Target, an anti-sigma factor antagonist from Verrucomicrobiota: MQITKSEQGSWVVLTLVGKLDNTGAAELEAALLPLLTGGSVVLDFTEIEYVASSGFRALMVGLKQQTANQGRFVLAAMSEPVRRFFDIAGLGRVFKIVNTVQSVVDGGV

Starting binder, a nanobody numbered sequentially along its chain: QVQLQESGGGLVQPGGSLRLSCAASGRIPSGYLISWFRQAPGKEREFVATADEGAEFAFYADSVQGRFTVSRDNAKNTVYLQMNSLKPEDTAVYYCAIISLNRHGVITGYWGQGTQVTVSS

Predicted structure:
């Protein structure tokens, strides 16, 4: 999985490309660790076609740490199959999920 | 093929504790999430908790945060929901679910039959 960091306003944007499988989850967790400081982090799922349930761990670590630091942790631009999985599993009640990165940056969240 | 059975429900006084079990049989696909839901009479099914496959990380609905804990016994292929400081509002049928997404975008979910929890003096 390829991970690109950028900044838009006060938000750190991580753009994810590929599969969030076991290997991708480890890579994401490593990339997230220095960013989980109580700021604002949004993950861009535009180029993610697949999320293995084993990949969920990195997202839960990110949410847990940002919540503890009173930071923001948002997931954006999920494909329809990925979004359905989150909704059915109840994860829409756990994570803040939005349709676009821009909606977060414009102060929607 | 996957069958889930909840147990451990019952009648308990407010402030009491219960431990629900979710036992799985059959072949369970790897890479799943464990979710707990509850449904009180006349209400919609409500999210309670979700955890990764190993139950090392879990998240809870605000209404149960700090009172409920998910854990797992891999030797018995059993997931637990420890419920402490129970309140009358926790009265419901509790369901466990195993939910996965495969590489083809197909979502598979297995649900148990539920176990009744009643919190009353």
């Amino acid at each position: 999985m390829q991970i690109t960091k950028s900044e838009q306003g006060s938000w750190v944007v991580l753009t994810l490309v590929g599969k969030l499988d076991n290997t991708g989850a480890a890579e994401l967790e490593a990339a997230l660790l220095p960013l989980l400081t109580g700021g604002s982090v949004v993950l861009d799922f535009t180029e993610i076609e697949y999320v293995a349930s084993s990949g969920f761990r990195a997202l839960m670590v990110g949410l847990k740490q940002q919540t503890a630091n009173q930071g923001r942790f948002v997931l954006a631009a999920m494909s329809e199959p990925v979004r359905r999985f989150f909704d059915i599993a109840g994860l829409g009640r756990v994570f803040k999920i939005v349709n676009t990165v821009q909606s977060v940056v414009d102060g929607g969240v | 093929q996957v069958q889930l059975q909840e147990s451990g429900g019952g009648l308990v006084q407010p402030g009491g504790s219960l431990r629900l079990s979710c036992a799985a049989s059959g072949r369970i696909p790897s890479g799943y999430l464990i979710s707990w839901f509850r449904q009180a009479p006349g209400k919609e099914r409500e999210f309670v908790a979700t955890a990764d496959e190993g139950a090392e990380f879990a998240f809870y609905a605000d209404s149960v945060q700090g009172r409920f804990t998910v854990s797992r016994d891999n030797a018995k292929n059993t997931v637990y929901l420890q419920m402490n400081s129970l309140k009358p509002e926790d009265t419901a049928v509790y369901y466990c679910a195993i939910i996965s997404l495969n590489r083809h975008g197909v979502i598979t979910g297995y649900w148990g039959q539920g176990t009744q929890v009643t919190v009353s003096s």

The site is a largely helical surface of the target, where Phe56, Met60, Phe85, Ile88, Ala89, Leu91 and Val94 form a hydrophobic patch bordered by Tyr50, Ser53 and Arg57. All three CDR loops of the binder reach it. Every structure and binding outcome described here is computed, not measured. Each mutant is built from and compared with the template, the best design so far, and mutations always refer to the binder.

What does Ile107→Val in CDR3 do?

It is predicted to strengthen binding, and the mutant becomes the template. Valine, one carbon smaller, keeps isoleucine's contacts with the target's Arg84, Phe85 and Ile88. Elsewhere, binder Thr50 gains a hydrogen bond to the target's Ala89 backbone and binder Tyr32 gains one to Ser53, while some packing is lost. The smaller side chain may let the nanobody settle differently.

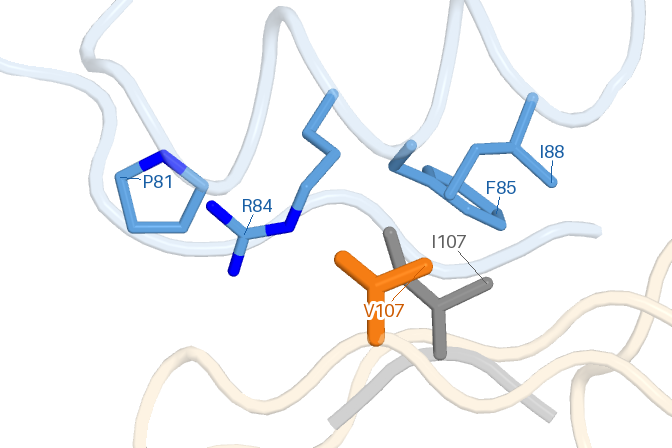
Ile107→Val beside target Pro81, Arg84, Phe85 and Ile88, with the old side chain gray, the new one orange and the target's residues blue. Dashes in these pictures mark polar contacts in a single prediction; the text follows the consensus of the predictions, so the two can differ.

How do Tyr32→Glu in CDR1 and Asp52→Pro in CDR2 fare together?

Predicted binding is greatly reduced, and the template stays. Tyr32 had bonded through its backbone to the target's Ser53, which Asp52 only grazed. The mutant has no reliable modelled position on the target. Proline may distort CDR2, or CDR1 may need the aromatic ring, but the effects cannot be separated.

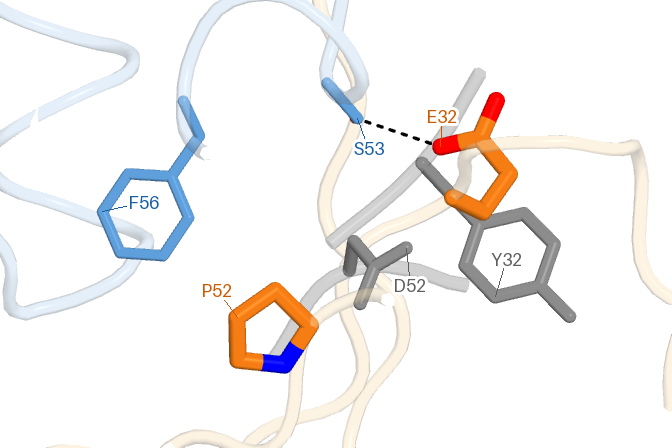
Tyr32→Glu and Asp52→Pro near target Ser53 and Phe56.

What follows from Leu33→Ser in CDR1?

Predicted affinity decreases sharply, so leucine is kept. It lies against the target's Ser53, Phe56, Phe85 and Ala89, and with serine the model finds no convincing complex. A small polar group probably leaves the middle of this hydrophobic patch unfilled.

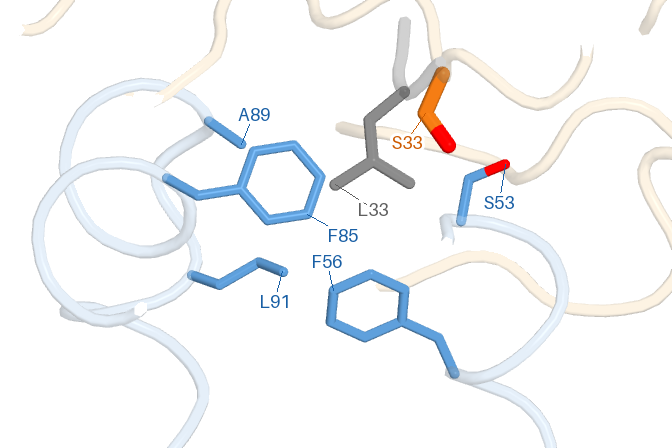
Leu33→Ser, laid onto the template's pose, with target Ser53, Phe56, Phe85, Ala89 and Leu91.

What if Gly31→Ala in CDR1 joins Ile99→Leu and Val107→Leu in CDR3?

By the model, this mutant is far less likely to bind, and it is dropped. Gly31 had made a backbone hydrogen bond to the target's Ser53, while Ile99 and Val107 both met its Phe85 and Ile88. No dependable pose remains. Alanine may restrict the backbone, or the leucines may fit poorly because they branch farther from the main chain.

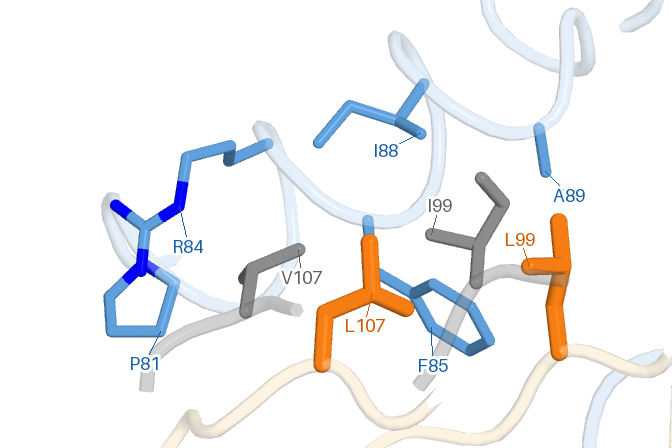
Val107→Leu and Ile99→Leu beside target Arg84, Phe85, Ile88 and Ala89.

How does CDR3 respond to Ile99→Val with Leu101→Met?

Predicted affinity increases, and both mutations enter the template. Val99 retains contact with the target's Phe85, Ile88 and Ala89. Met101 keeps leucine's partners on the target, Pro81, Val82 and Phe85, and also reaches Tyr50. Its longer, flexible chain may outweigh the loss of binder Tyr32's hydrogen bond, although either mutation could be responsible.

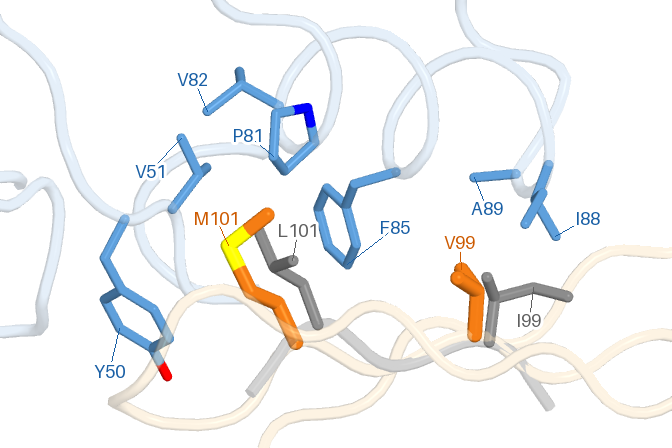
Leu101→Met and Ile99→Val among target Tyr50, Pro81, Val82, Phe85, Ile88 and Ala89.

What comes of Thr50→Phe and Asp52→Leu in CDR2, with Asn102→Ile in CDR3?

The combination is predicted to weaken binding greatly and is discarded. Binder Phe50 adds contact with the target's Met60 but cannot make threonine's hydrogen bond to Ala89. Leu52 rests against the target's Arg57, where aspartate formed a salt bridge, and position 102 stays peripheral. The added hydrophobic bulk apparently fails to repay the lost polar contacts.

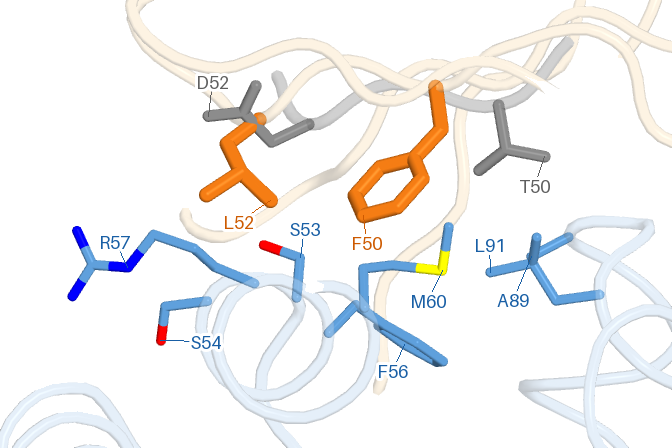
Thr50→Phe and Asp52→Leu near target Ser53, Phe56, Arg57, Met60, Ala89 and Leu91.

What happens with Leu33→Ile, Thr50→Arg and Met101→Asn, one in each CDR?

Predicted binding falls steeply, leaving the template as it is. The original residues all touched hydrophobic target side chains: Leu33 met Phe56 and Phe85, Thr50 met Phe56 and Leu91, and Met101 met Val82 and Phe85. The model cannot place the mutant with confidence. A buried arginine or polar asparagine could be costly here, as could isoleucine's different shape.

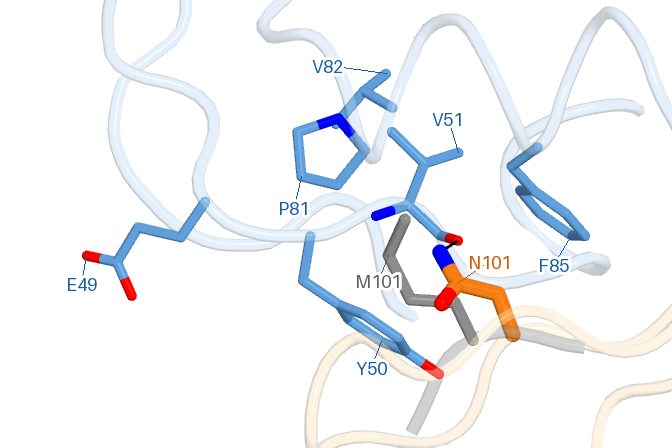
Met101→Asn beside target Tyr50, Pro81, Val82 and Phe85.

How does Ser35→Leu in CDR1 work alongside Met101→Leu and Val107→Tyr in CDR3?

The model rates the mutant much less likely to bind, and none of these is kept. Leu35 still touches the target's Ala89 but lacks the hydroxyl that bonded to its backbone. Leu101 retains only the target's Tyr50, and Tyr107 trades Pro81 and Arg84 for Ile88. Since earlier templates tolerated Leu101, the bulk at 35 or 107 is the likelier cause.

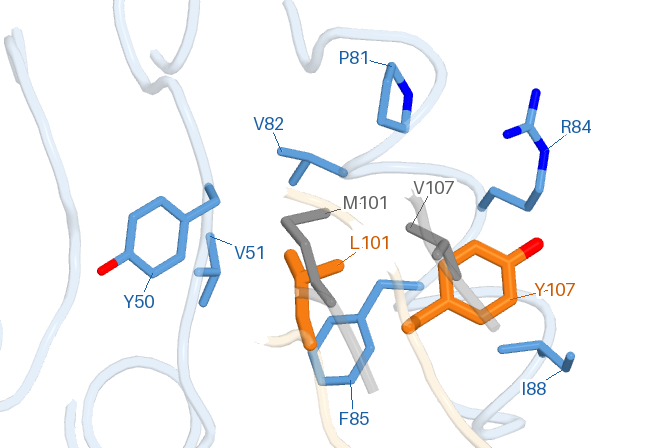
Met101→Leu and Val107→Tyr near target Tyr50, Pro81, Arg84, Phe85 and Ile88.

What is the effect of Ser35→Asp in CDR1 with Ser100→Gly in CDR3?

Predicted affinity decreases greatly, and the template stands. Asp35 bonds to the target's Ser53 instead of Ala89, and the Gly100 backbone bonds to the target's Tyr50. Binder Thr50 also loses its hold on Ala89 and Leu91. Aspartate cannot normally donate a hydrogen bond as serine does, which may explain the rearrangement, though glycine could also loosen CDR3.

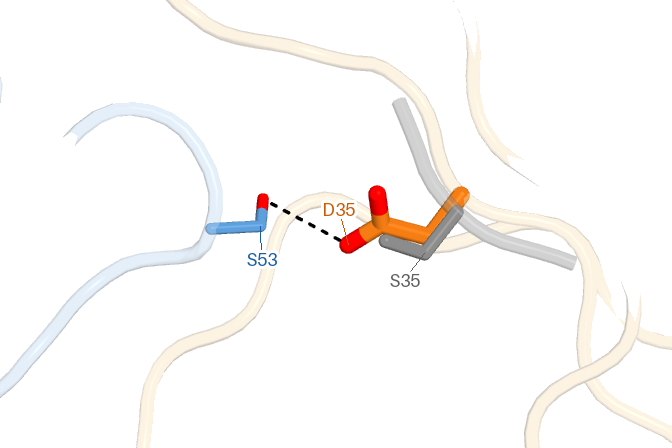
Ser35→Asp near target Ser53, with the template laid onto the mutant's pose.

What about Val99→Leu with Val107→Ser in CDR3?

Predicted binding is reduced, so both valines stay. Leu99 touches the same target residues as valine, but Ser107 only brushes the surface where valine met Pro81, Arg84 and Phe85. Binder Thr50 loses its hydrogen bond too. Serine may be too small and polar for this spot, although leucine could share the blame.

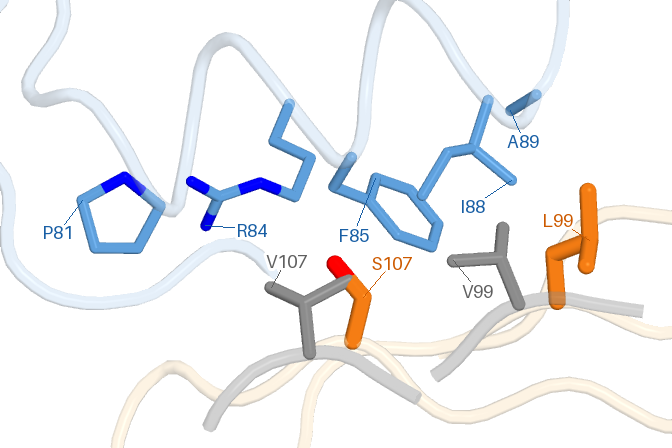
Val99→Leu and Val107→Ser beside target Pro81, Arg84, Phe85, Ile88 and Ala89.

Does Ala51→Asn in CDR2 make a difference?

It is predicted to weaken binding and is not retained. Alanine only grazed the target's Phe56, and asparagine finds no lasting partner. The neighboring binder Thr50 loses its contacts with the target's Ala89 and Leu91, suggesting that the larger residue disturbs the strand carrying it.

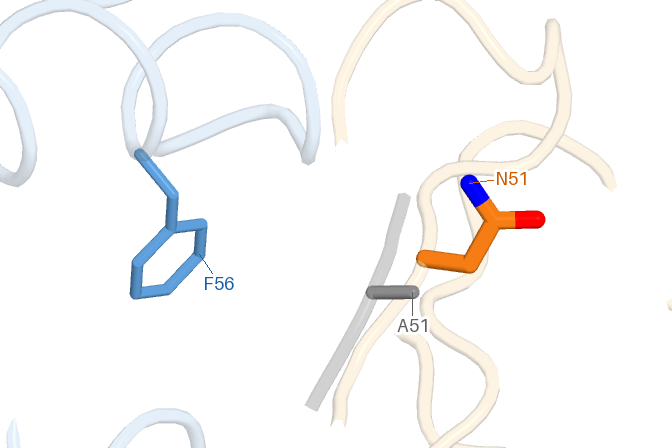
Ala51→Asn near target Phe56.

What does Gly105→Arg in CDR3 bring?

Predicted binding is essentially unchanged, and glycine stays. It hardly touched the target's Pro81, whereas arginine reaches the target's Glu49 and bonds to its backbone. A new contact at the rim may only offset the cost of restraining a long side chain.

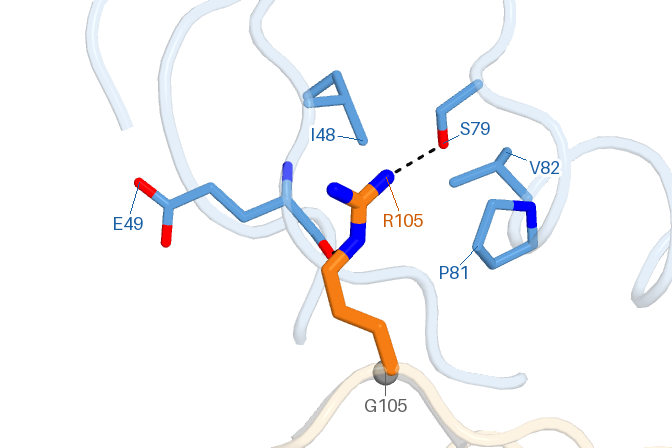
Gly105→Arg near target Glu49, Pro81 and Val82.

And Asn102→Thr, in the same loop?

Predicted affinity stays about level, so the template is unaltered. Both residues merely skim the target's Tyr50, and exchanging small polar groups there probably matters little.

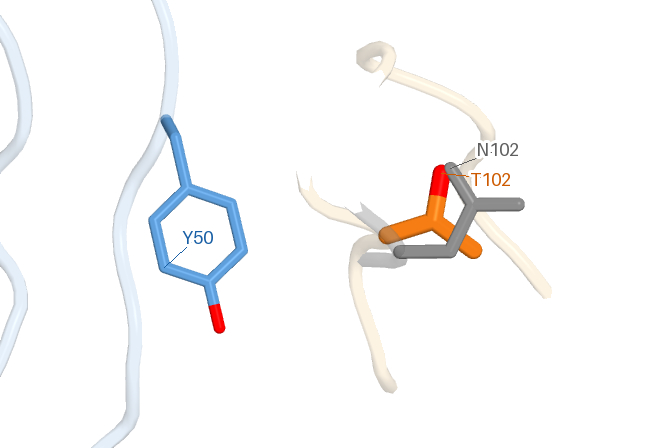
Asn102→Thr beside target Tyr50.

What results from Phe57→Asn in CDR2, with Ser100→Met and Gly109→Ala in CDR3?

Predicted binding is improved, and all three join the template. Binder Asn57 keeps contact with the target's Arg57 but gives up Phe56 and Met60, while positions 100 and 109 remain marginal. Elsewhere, binder Leu33, Phe47 and Phe59 pick up the target's Leu91, Arg93 and Leu63, respectively. The mutated residues' own contacts do not explain the gain, and none can be credited alone.

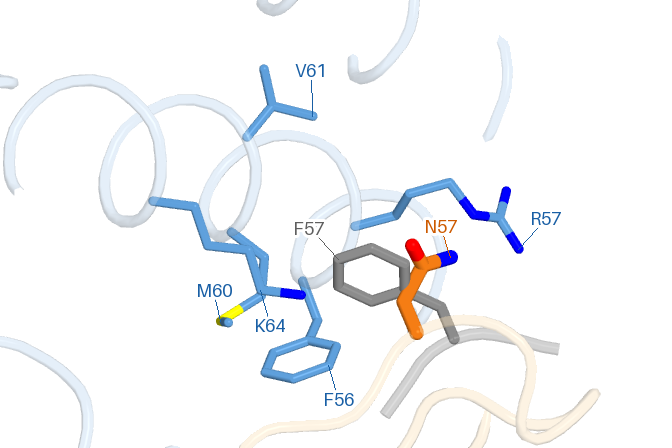
Phe57→Asn near target Phe56, Arg57 and Met60.

How do Ser35→Gly in CDR1 and Met101→Glu and Asn102→Asp in CDR3 perform?

They are predicted to weaken binding severely and are set aside. Gly35 loses the hydrogen bond to the target's Ala89, and Asp102 makes no stable contact. Glu101 leaves methionine's hydrophobic partners to bond with the target's Ser53. The nanobody shifts, and its Leu33 comes away from Ser53 and Phe85, plausibly because two anchors are removed at once.

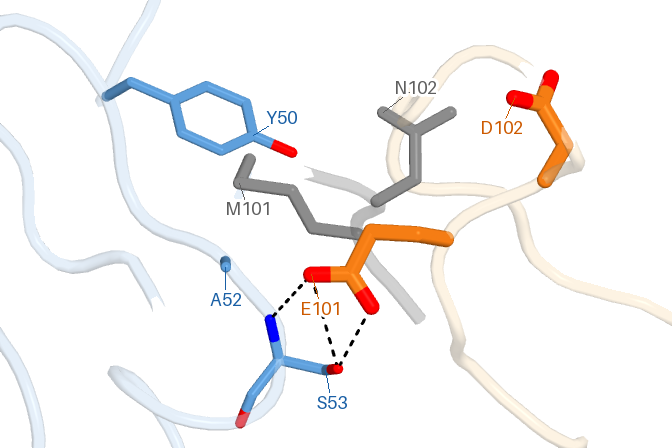
Met101→Glu and Asn102→Asp near target Tyr50, Ala52 and Ser53, with the template laid onto the mutant's pose.

What do Thr50→Ile and Asn57→Phe do in CDR2?

Predicted binding is about the same, and the template is retained. Binder Ile50 keeps the target's Phe56 and Leu91 and replaces the hydrogen bond to Ala89 with packing. Binder Phe57, like asparagine, touches the target's Arg57. Isoleucine shares threonine's β-branched shape, so shape may count for more than the hydroxyl, unless the two mutations offset each other.

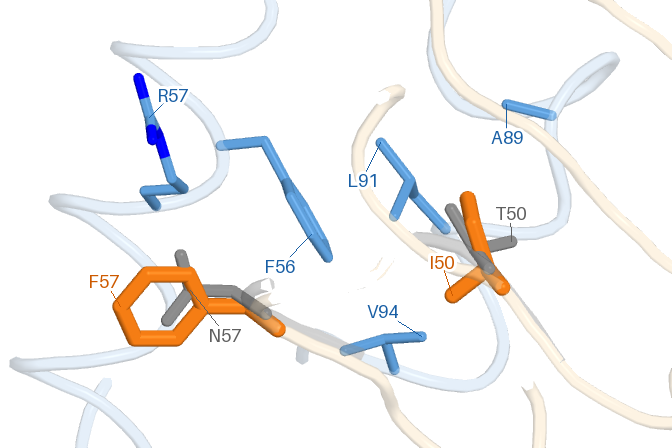
Thr50→Ile and Asn57→Phe with target Phe56, Arg57, Ala89 and Leu91.

How does Thr50→Met in CDR2 compare?

Predicted affinity decreases, and threonine stays. Methionine keeps the target's Leu91 but loses Phe56 and the bond to Ala89. Binder Gly31's hydrogen bond and Asp52's salt bridge also disappear. A long, unbranched chain seems to fit poorly where a compact, branched one sits comfortably.

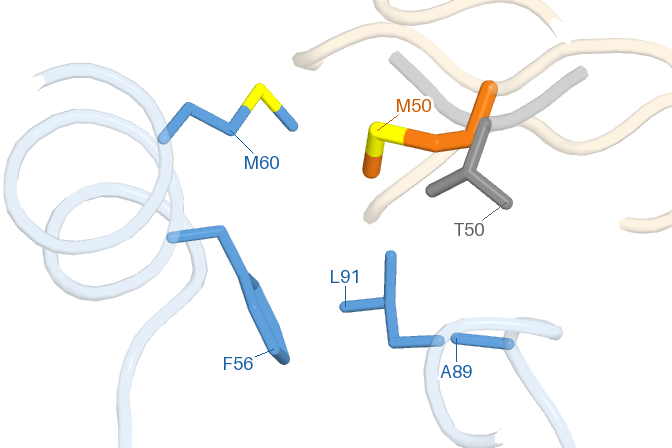
Thr50→Met among target Phe56, Met60, Ala89 and Leu91.

The best design overall carries Phe57→Asn, Ile99→Val, Ser100→Met, Leu101→Met, Ile107→Val and Gly109→Ala. It has a confidently modelled interface and is predicted to bind far better than the starting nanobody.

Its sequence is: QVQLQESGGGLVQPGGSLRLSCAASGRIPSGYLISWFRQAPGKEREFVATADEGAENAFYADSVQGRFTVSRDNAKNTVYLQMNSLKPEDTAVYYCAIVMMNRHGVVTAYWGQGTQVTVSS

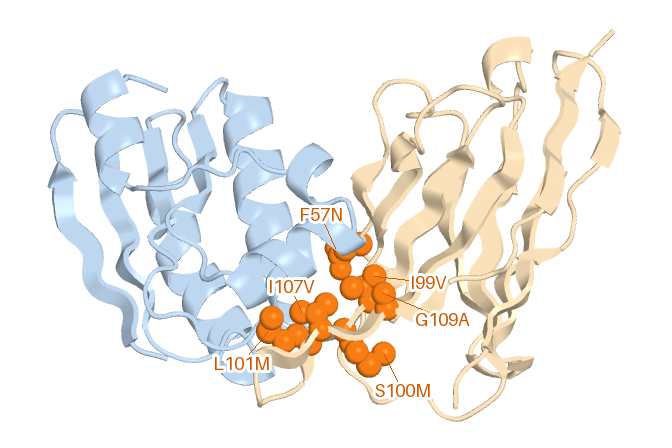
The whole final complex, with the target pale blue, the binder pale orange and the side chains that differ from the start as orange spheres.

For this target, the predictions favor closely fitting hydrophobic side chains around its Phe56 and Phe85. On the binder, that means leucine at 33, compact valines at 99 and 107, and methionine or leucine at 101, with methionine in the best design. Binder Phe37, Phe47 and Phe59, never mutated, extend the interface over the target's Gly90, Val94 and Met60.

The favored polar contacts run from binder Ser35 to the target's Ala89 backbone, from the Gly31 backbone to Ser53, and from Asp52 to the target's Arg57, though none is tested alone. Binder position 50 appears to suit a β-branched residue, threonine or perhaps isoleucine, with a small alanine beside it at 51. Positions 102 and 105 tolerate the single mutations tried without gaining from them.

The predictions argue against serine at binder position 33, methionine at 50 and asparagine at 51. Less directly, since the evidence comes from combined mutations, they discourage replacing Ser35, putting bulky residues at 50 or 107, and placing polar or charged groups at 101 or 107.